Client: One loop glutamate on my target meets both a tyrosine and an arginine of my starting nanobody. The target is glucosamine 6-phosphate N-acetyltransferase from Aspergillaceae.

Target sequence: MHPEITLHGPPGAAKLTRPTPSNPRPKDNPPLLTDALTVRNTVFIDEQGCSPESEIDEDDARSWHWVMYSSSRPGGEEDGGQGRKQDCEKEGVGKDEAVGVIRLVPPPHAPHEHHDISPAHAHTHTHTDNLNPVNDQVNDNIHSPVNQYDTIHEPYIKLTRVAVLPAYRGRNLGRKLVETAIDWARRNPGEIEHAYSRVVRGPEGLPDRDGGSGDVKWNGLVLVHAQVSVEGMYARLGFVTDEGMGRWHEEGIEHVGMWRRVDVVHES

Starting nanobody: QVQLQESGGGLVQPGGSLRLSCAASGTNSRIYAMGWYRQAPGKERELVASIVTYNVIYYAESVEGRFTISRDNVKNTLYLQMNSLKPEDTAMYYCRDLIRNSWGQGTQVTVSS

Folding the sequences together gives this model.
């Protein structure tokens, strides 16, 4: 199986409509984004029980979206030899199925609001000064370079809405989606910086401050809010758990924050 | 959908102070990148101050040093502290969500002796 992954840039002011059984292909949605939202419905709403009302959020309009399509073909397992074989969909138009998605959100981001805030948990997790900060260097070097990041001031991208349909799991497709988004980001820092600049300067295009372009520079910092069940996948991709963010539940599913710095390709 | 409601405007003498508030409510209404705008009679709406992240803050030259923008994430409320007010600060003041491109209804500030 050789999945094809297609990028849709930020849809902007277009009002996205969530696909439903009564309106499965909303006519004003870009078709690729309808496919993305359909996968998100299946995984987050139908499987995980998340709220439909929060599925489309304020970040969708300004984000980059990838959709992975199954390249399933009748009897075709040797597709890898040609890659661009003849039109295998002659038997049925539009046979490719959207099977996975990932969304890349440019800075800025809403503050991470809350750890799990039980009194007992709060006492054990508020140990930045009690967890032997600098003098416990072995733990920092082995498990977490995250202490070196300025997560309050440094711009970062966030990978969100990462989903693979249940029938297609166990094939490293989630990893492939993450790698595809990261590779694009590494090669397109200007797009990320431009998106951030638009928020900082507003639609009016505020005058630059002293070296204002440096304020929006993205140096490869990436955040995920990973469901704990897939923390291991992100760890193998070079992400490191941020113990300072703690663990929290979103829609009944436990999450952790994880960071990675990627090398940015500068081709000004 | 976010709903933004400004308050705290009023009549004040030159040199006085006011604190404007903008409360956000609604589904998924958490604010973060926000701005204050103003529109004087017969003029275009202009950006006064914005806060994009904790420390990425902009002030128009005409208000720098006199106005302070801040945000309270617990109350989901944006503030503008206005000190040393001048007659030219007289305007309708609006808050704006810079991500959602949503506007409040405005609150009038009048600086007159």
């Amino acid at each position: 199986m050789h999945p094809e992954i297609t990028l849709h840039g930020p849809p902007g002011a277009a009002k996205l409509t969530r696909p439903t059984p009564s309106n499965p292909r909303p006519k004003d949605n870009p078709p690729l984004l309808t496919d993305a939202l359909t996968v998100r419905n299946t995984v987050f709403i139908d499987e995980q029980g998340c709220s439909p009302e929060s599925e489309i959020d304020e970040d969708d309009a300004r984000s980059w979206h990838w959709v992975m399509y199954s390249s399933s073909r009748p009897g075709g397992e040797e597709d890898g030899g040609q890659g661009r074989k003849q039109d295998c969909e002659k038997e049925g138009v539009g046979k490719d199925e959207a099977v996975g998605v990932i969304r890349l959100v440019p800075p800025p981001h809403a503050p991470h609001e809350h750890h799990d805030i039980s009194p007992a948990h709060a006492h054990t997790h508020t140990h930045t000064d009690n967890l032997n900060p600098v003098n416990d260097q072995v733990n920092d070097n082995i498990h977490s370079p995250v202490n070196q990041y300025d997560t309050i001031h440094e711009p970062y991208i966030k990978l969100t809405r990462v989903a693979v349909l249940p029938a297609y799991r166990g094939r490293n497709l989630g990893r492939k989606l993450v790698e595809t988004a990261i590779d694009w980001a590494r090669r397109n820092p200007g797009e990320i910086e431009h998106a951030y600049s638009r928020v900082v300067r507003g639609p009016e295009g505020l005058p630059d401050r002293d070296g204002g372009s440096g304020d929006v520079k993205w140096n490869g910092l990436v955040l995920v809010h990973a469901q704990v069940s897939v923390e291991g996948m992100y760890a193998r991709l070079g992400f490191v758990t941020d113990e300072g963010m703690g663990r929290w539940h979103e829609e009944g599913i436990e999450h952790v924050g994880m960071w990675r710095r990627v090398d940015v390709v500068h081709e000004s | 959908q976010v709903q933004l409601q400004e308050s705290g405007g009023g009549l004040v003498q030159p040199g006085g102070s006011l604190r404007l508030s903008c409360a956000a409510s609604g589904t998924n209404s958490r604010i973060y990148a926000m701005g204050w705008y103003r529109q004087a009679p017969g003029k275009e709406r202009e950006l006064v101050a914005s806060i994009v992240t904790y420390n990425v803050i902009y002030y128009a030259e005409s208000v720098e040093g006199r106005f302070t923008i801040s945000r309270d994430n617990v109350k989901n409320t944006l503030y503008l502290q206005m000190n040393s007010l001048k007659p030219e600060d007289t305007a309708m003041y609006y808050c704006r969500d810079l991500i959602r491109n949503s506007w409040g209804q405005g609150t009038q500030v009048t600086v007159s002796s």

Consultant: That is the target's Glu204, numbering sequentially along each chain rather than by an antibody scheme. Every structure and effect here comes from comparing computed models, not from measurement. Substitutions are always in the binder, and we compare each design with the best so far, the parent sequence.

Client: Consider Y32Q+Y54T+N55F+L98E. In CDR1, Tyr32 hydrogen-bonds to target Asp59 and Arg62 and lies along Pro108 to Pro111. In CDR2, Tyr54 touches target Pro111 and Ile152, and Asn55 hydrogen-bonds to His153. CDR3's Leu98 grazes target Val199. Does this raise, lower or preserve binding?

Consultant: It lowers predicted binding sharply, leaving no reliable placement. Losing two packing rings may be responsible, but no substitution is isolated.

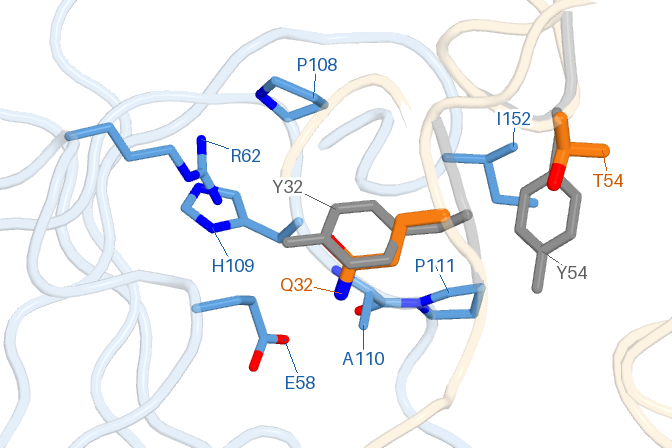
Y32Q and Y54T are overlaid on the parent's pose near target Arg62, Pro111 and Ile152, with old side chains gray, new ones orange and target residues blue. Only one of the repeated predictions is pictured each time, with dashes for its possible hydrogen bonds; the text goes by what most predictions agree on, which may be fewer bonds.

Client: Rate N28G+R30N+Y54I+V56S. Asn28 brushes target Glu53 and Ser54, Arg30 salt-bridges to Glu113, Tyr54 meets Pro111 and Ile152, and Val56 rests on Val200.

Consultant: Very harmful, most likely. The model cannot place this binder with confidence, perhaps because it gives up both a charge pair and nonpolar surface.

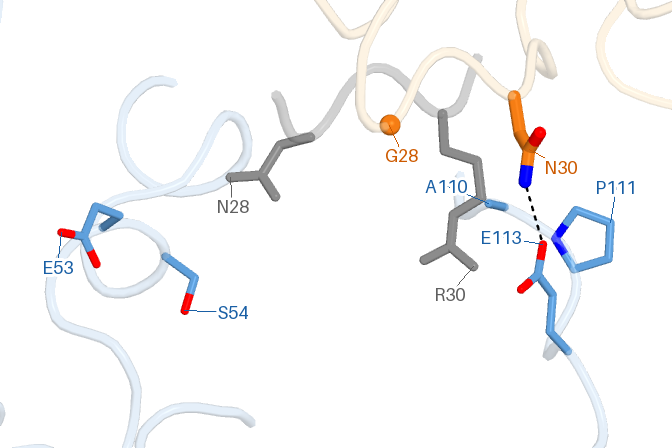
R30N and N28G appear with target Glu53, Ser54 and Glu113.

Client: What happens with Y32K alone, replacing the ring beside target Arg62 and Pro108 to Pro111?

Consultant: Binding probably deteriorates greatly, again without a trustworthy pose. Lysine presumably packs poorly on that loop and brings positive charge close to the target's Arg62.

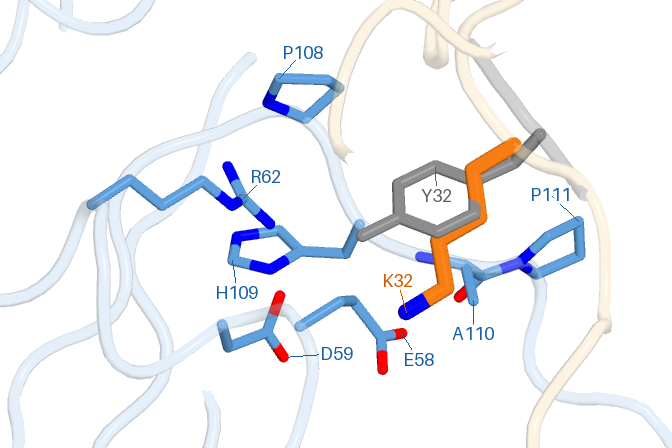
Y32K is overlaid on the parent's pose beside target Asp59, Arg62 and Pro108.

Client: For V56I, where valine touches target Val200, which way does binding move?

Consultant: Upward: predicted binding improves, and this becomes the parent sequence. Ile56 keeps the same partner, which an extra carbon may cover better. Binder Thr27 and Asn28 gain contact with target Ser54 while some packing on Pro108 and Pro111 goes, so the contacts give no clean explanation.

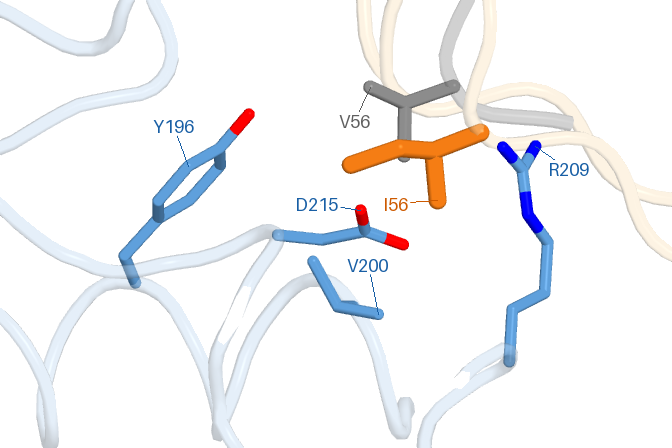
V56I is shown with target Tyr196, Val200 and Asp215.

Client: Val52 sits against target Pro108, Val199 and Val200, Asn55 against His153, Ile56 against Val200, and Tyr58 against Leu206. With V52I+N55G+I56S+Y58R, would the complex be more or less stable?

Consultant: Less stable, by prediction. The binder shifts and Arg58 pairs with target Asp208, but Ile52 loses Val199, and Gly55 and Ser56 have no lasting partners. The new salt bridge apparently cannot repay the lost packing.

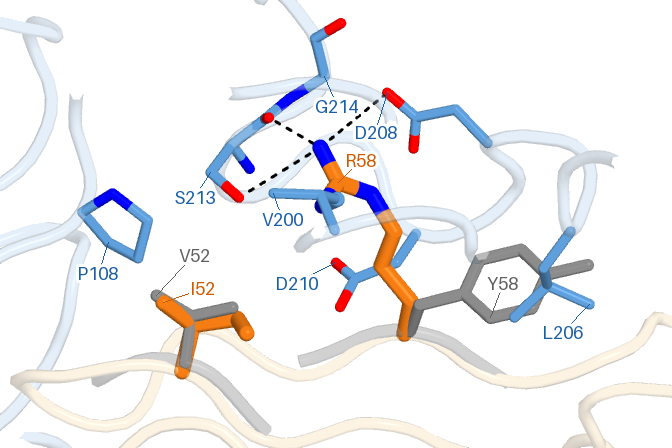
Y58R and V52I appear near target Pro108, Val200 and Asp208, with the old binder overlaid on the new pose.

Client: Does Y32W+A33M+I56W+R96Y tend to improve or spoil binding? Tyr32 bonds to target Asp59 and Arg62, Ala33 skims Val199, Ile56 covers Val200, and CDR3's Arg96 touches Pro203 and pairs with Glu204.

Consultant: It tends to spoil predicted binding badly. Met33 reaches target Pro108, but in the shifted pose Trp32 lacks tyrosine's hydrogen bonds and Trp56 finds no steady partner. Target Glu204 loses its salt bridge and its hydrogen bond from binder Tyr37. Added bulk seems a poor substitute for those polar links.

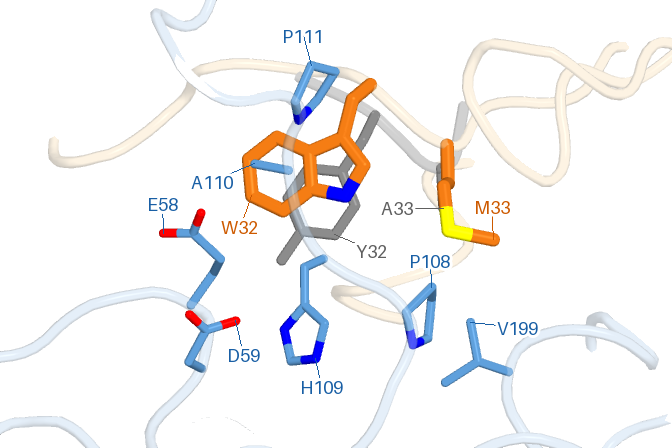
Y32W and A33M are shown with target Asp59, Pro108 and Pro111.

Client: Consider I31V+I56H+Y58R+R100K. Ile31 grazes target Pro111, Ile56 meets Val200, Tyr58 meets Leu206, and CDR3's Arg100 salt-bridges to Glu58. Is binding raised, lowered or preserved?

Consultant: Lowered, the model says. The binder moves, and His56 hydrogen-bonds to target Tyr196 and the Asp215 backbone. However, Val31 loses contact, Arg58 only brushes the surface, and Lys100 touches Glu58 without a salt bridge. Those losses plausibly outweigh the gains.

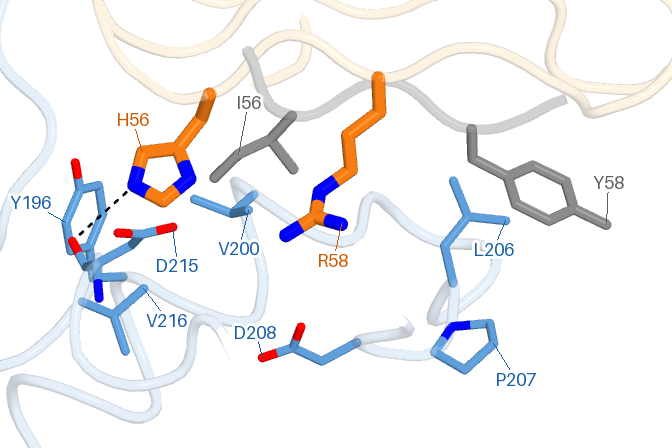
I56H and Y58R appear with target Tyr196, Leu206 and Asp215.

Client: Rate R30M+Y32T+S50R. Arg30 touches target Ala110 and pairs with Glu113, Tyr32 bonds to Asp59 and Arg62, and CDR2's Ser50 hardly reaches Leu206.

Consultant: Beneficial, most likely, and all three carry into the parent sequence. In an adjusted pose, Met30 lies on target Ala110 and Pro111, while Thr32 keeps loop packing and bonds to the Ala110 backbone. Arg50 salt-bridges to Glu204 and hydrogen-bonds to the backbone of Val200 and Arg201. Arginine suits the free carbonyls at a helix end, though its share of the gain is not isolated.

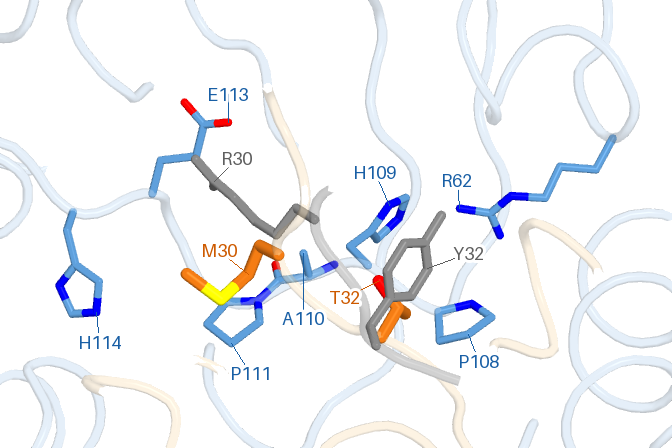
Y32T and R30M are shown with target Arg62, Ala110 and Glu113.

Client: What happens with N28G+M30N+R50S+Y54I? Asn28 brushes target Ser54 and Glu58, Met30 covers Ala110 and Pro111, Arg50 holds Glu204 and nearby backbone, and Tyr54 meets Pro111 and Ile152.

Consultant: Binding probably deteriorates severely. Asn30 bonds to target Glu113, Ile54 moves to His153, and binder Arg96 pairs with Glu204. Ser50 merely grazes Leu206, so losing arginine's backbone bonds is a plausible cause.

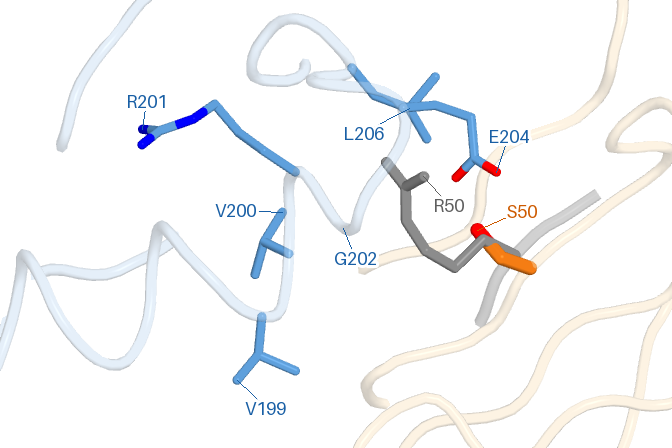
R50S appears with target Val200, Arg201 and Glu204.

Client: Indicate the direction for T32S+R50T+Y58M. Thr32 lies along target Pro108 to Ala110, Arg50 bonds to Val200, Arg201 and Glu204, and Tyr58 now touches Arg209.

Consultant: Steeply downward, in the prediction. Met58 packs against target Val200, Leu206 and Asp208, but Ser32 loses Pro108 and the backbone bond. Thr50 retains only the Val200 bond, and is probably too short, as well as uncharged, to replace arginine.

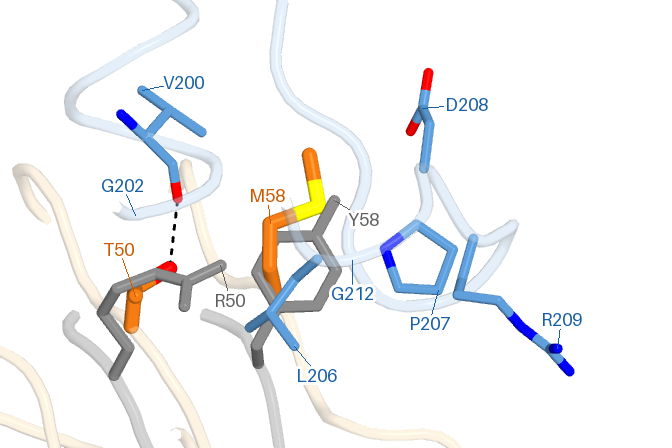
R50T and Y58M are shown with target Val200, Leu206 and Asp208.

Client: Thr32 packs on that proline loop and bonds to target Ala110. With T32Y alone, is the complex more or less stable?

Consultant: About equally stable in the model, so the parent sequence keeps threonine. Tyr32 covers the same residues and hydrogen-bonds to target Arg62 instead. One bond seems to replace another, suggesting that the earlier gain comes from position 30 or 50.

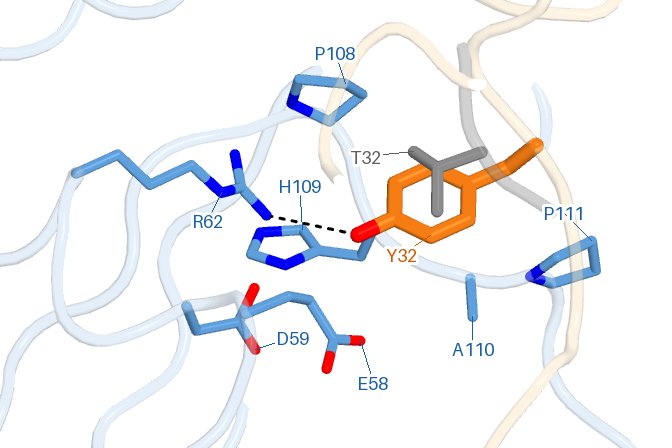
T32Y appears with target Arg62, Pro108 and Ala110.

Client: Does M30R+T32Y+N55R+I56F tend to improve or spoil binding? Met30 touches target Ala110 and Pro111, Thr32 lies along Pro108 to Ala110, Asn55 skims His153, and Ile56 meets Val200.

Consultant: It tends to improve predicted binding, and becomes the parent sequence. The pose shifts, with Arg30 pairing with target Glu113, Tyr32 bonding to Arg62, and Arg55 resting on His153. Phe56 spreads across target Tyr196, Val200, Asp208, Asp215 and Val216. Its flat, nonpolar ring may fit where tryptophan does not, although the credit cannot be divided.

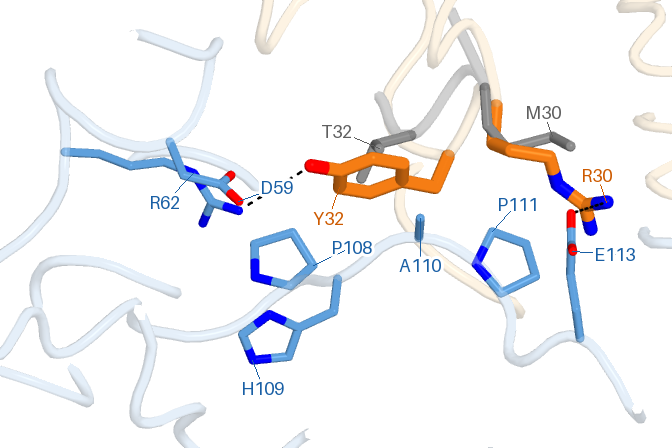
T32Y and M30R are shown with target Arg62, Pro111 and Glu113.

Client: Consider R30V+I57N+Y59R. Arg30 meets target Pro111 and Glu113. In CDR2, Ile57 touches target Pro133, and both it and Tyr59 make backbone hydrogen bonds with Arg209. Is binding raised, lowered or preserved?

Consultant: Predicted binding is lowered. Arg59 keeps the backbone bond, but Asn57 leaves target Pro133 and bonds to Asp208 instead, while Val30 touches only Ala110. Losing nonpolar packing and the salt bridge together probably accounts for it.

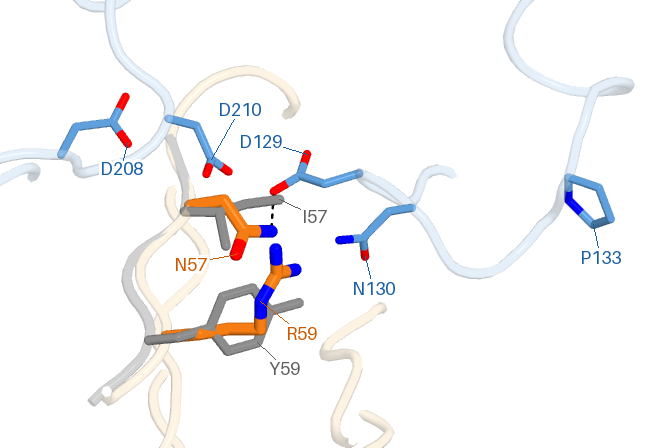
I57N and Y59R appear with target Pro133 and Asp208.

Client: Rate R50S+F56N+Y59W. Arg50 bonds to target Glu204 and the backbone of Val200, Arg201 and Leu206. Phe56 covers the patch around Val200, and Tyr59's backbone bonds to Arg209.

Consultant: Very harmful, most likely. The binder shifts, Ser50 keeps only the bond to target Val200, and neither Asn56 nor Trp59 holds a contact. Two apparent anchors disappear together.

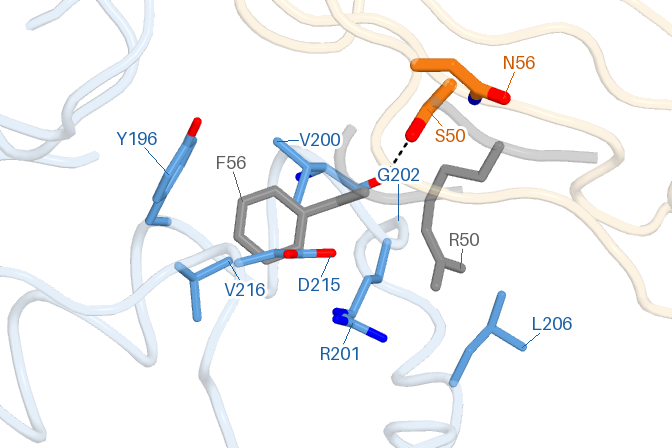
R50S and F56N are shown with target Tyr196, Val200 and Glu204.

Client: What happens with I31K+F56D+I99V? Ile31 grazes target Pro111, Phe56 spans Tyr196, Val200 and their neighbors, and CDR3's Ile99 touches Glu58 and Val199.

Consultant: Binding probably deteriorates drastically, with no dependable pose. Asp56 would put negative charge on a nonpolar patch beside target Asp208 and Asp215, though the other substitutions may contribute.

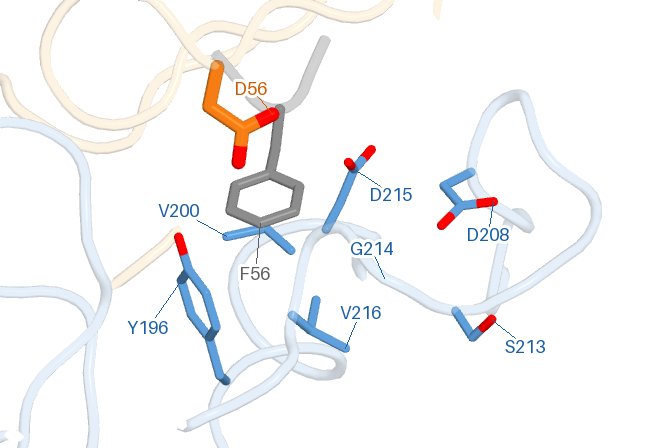
F56D appears with target Tyr196, Val200, Asp208 and Asp215.

Client: Which design is best overall?

Consultant: The current parent sequence, which differs from the start by S50R+N55R+V56F. It has a confidently modelled interface and far better predicted binding.

Final sequence: QVQLQESGGGLVQPGGSLRLSCAASGTNSRIYAMGWYRQAPGKERELVARIVTYRFIYYAESVEGRFTISRDNVKNTLYLQMNSLKPEDTAMYYCRDLIRNSWGQGTQVTVSS

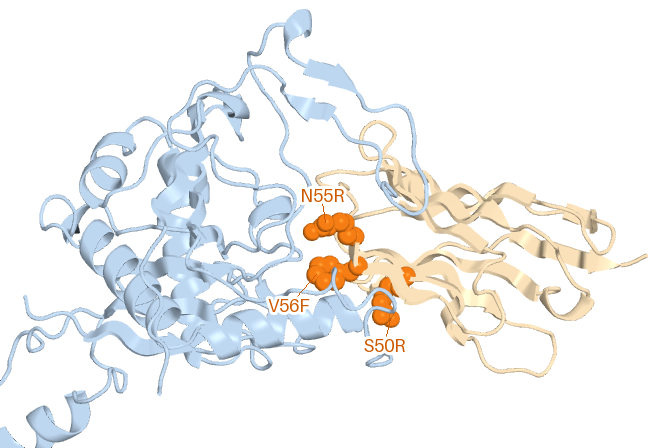
The whole final complex shows the target in pale blue and the binder in pale orange, with side chains that differ from the start as orange spheres.

Client: What does this target want from a binder?

Consultant: The predictions favor arginine at binder position 50, reaching target Glu204 and the nearby backbone, and a nonpolar residue at 56 over Val200, with phenylalanine making the broadest contact. Position 32 suits tyrosine or threonine, each packing on the Pro108 loop and adding a hydrogen bond. In support, binder Arg30 and Arg100 pair with target Glu113 and Glu58, Val52 and Ile57 supply nonpolar packing, Tyr54 meets Ile152, and Arg55 meets His153.

The predictions disfavor lysine at 32, short side chains at 50, and small polar or acidic residues at 56. Only the first is tested alone, so the others remain inferences from combined substitutions.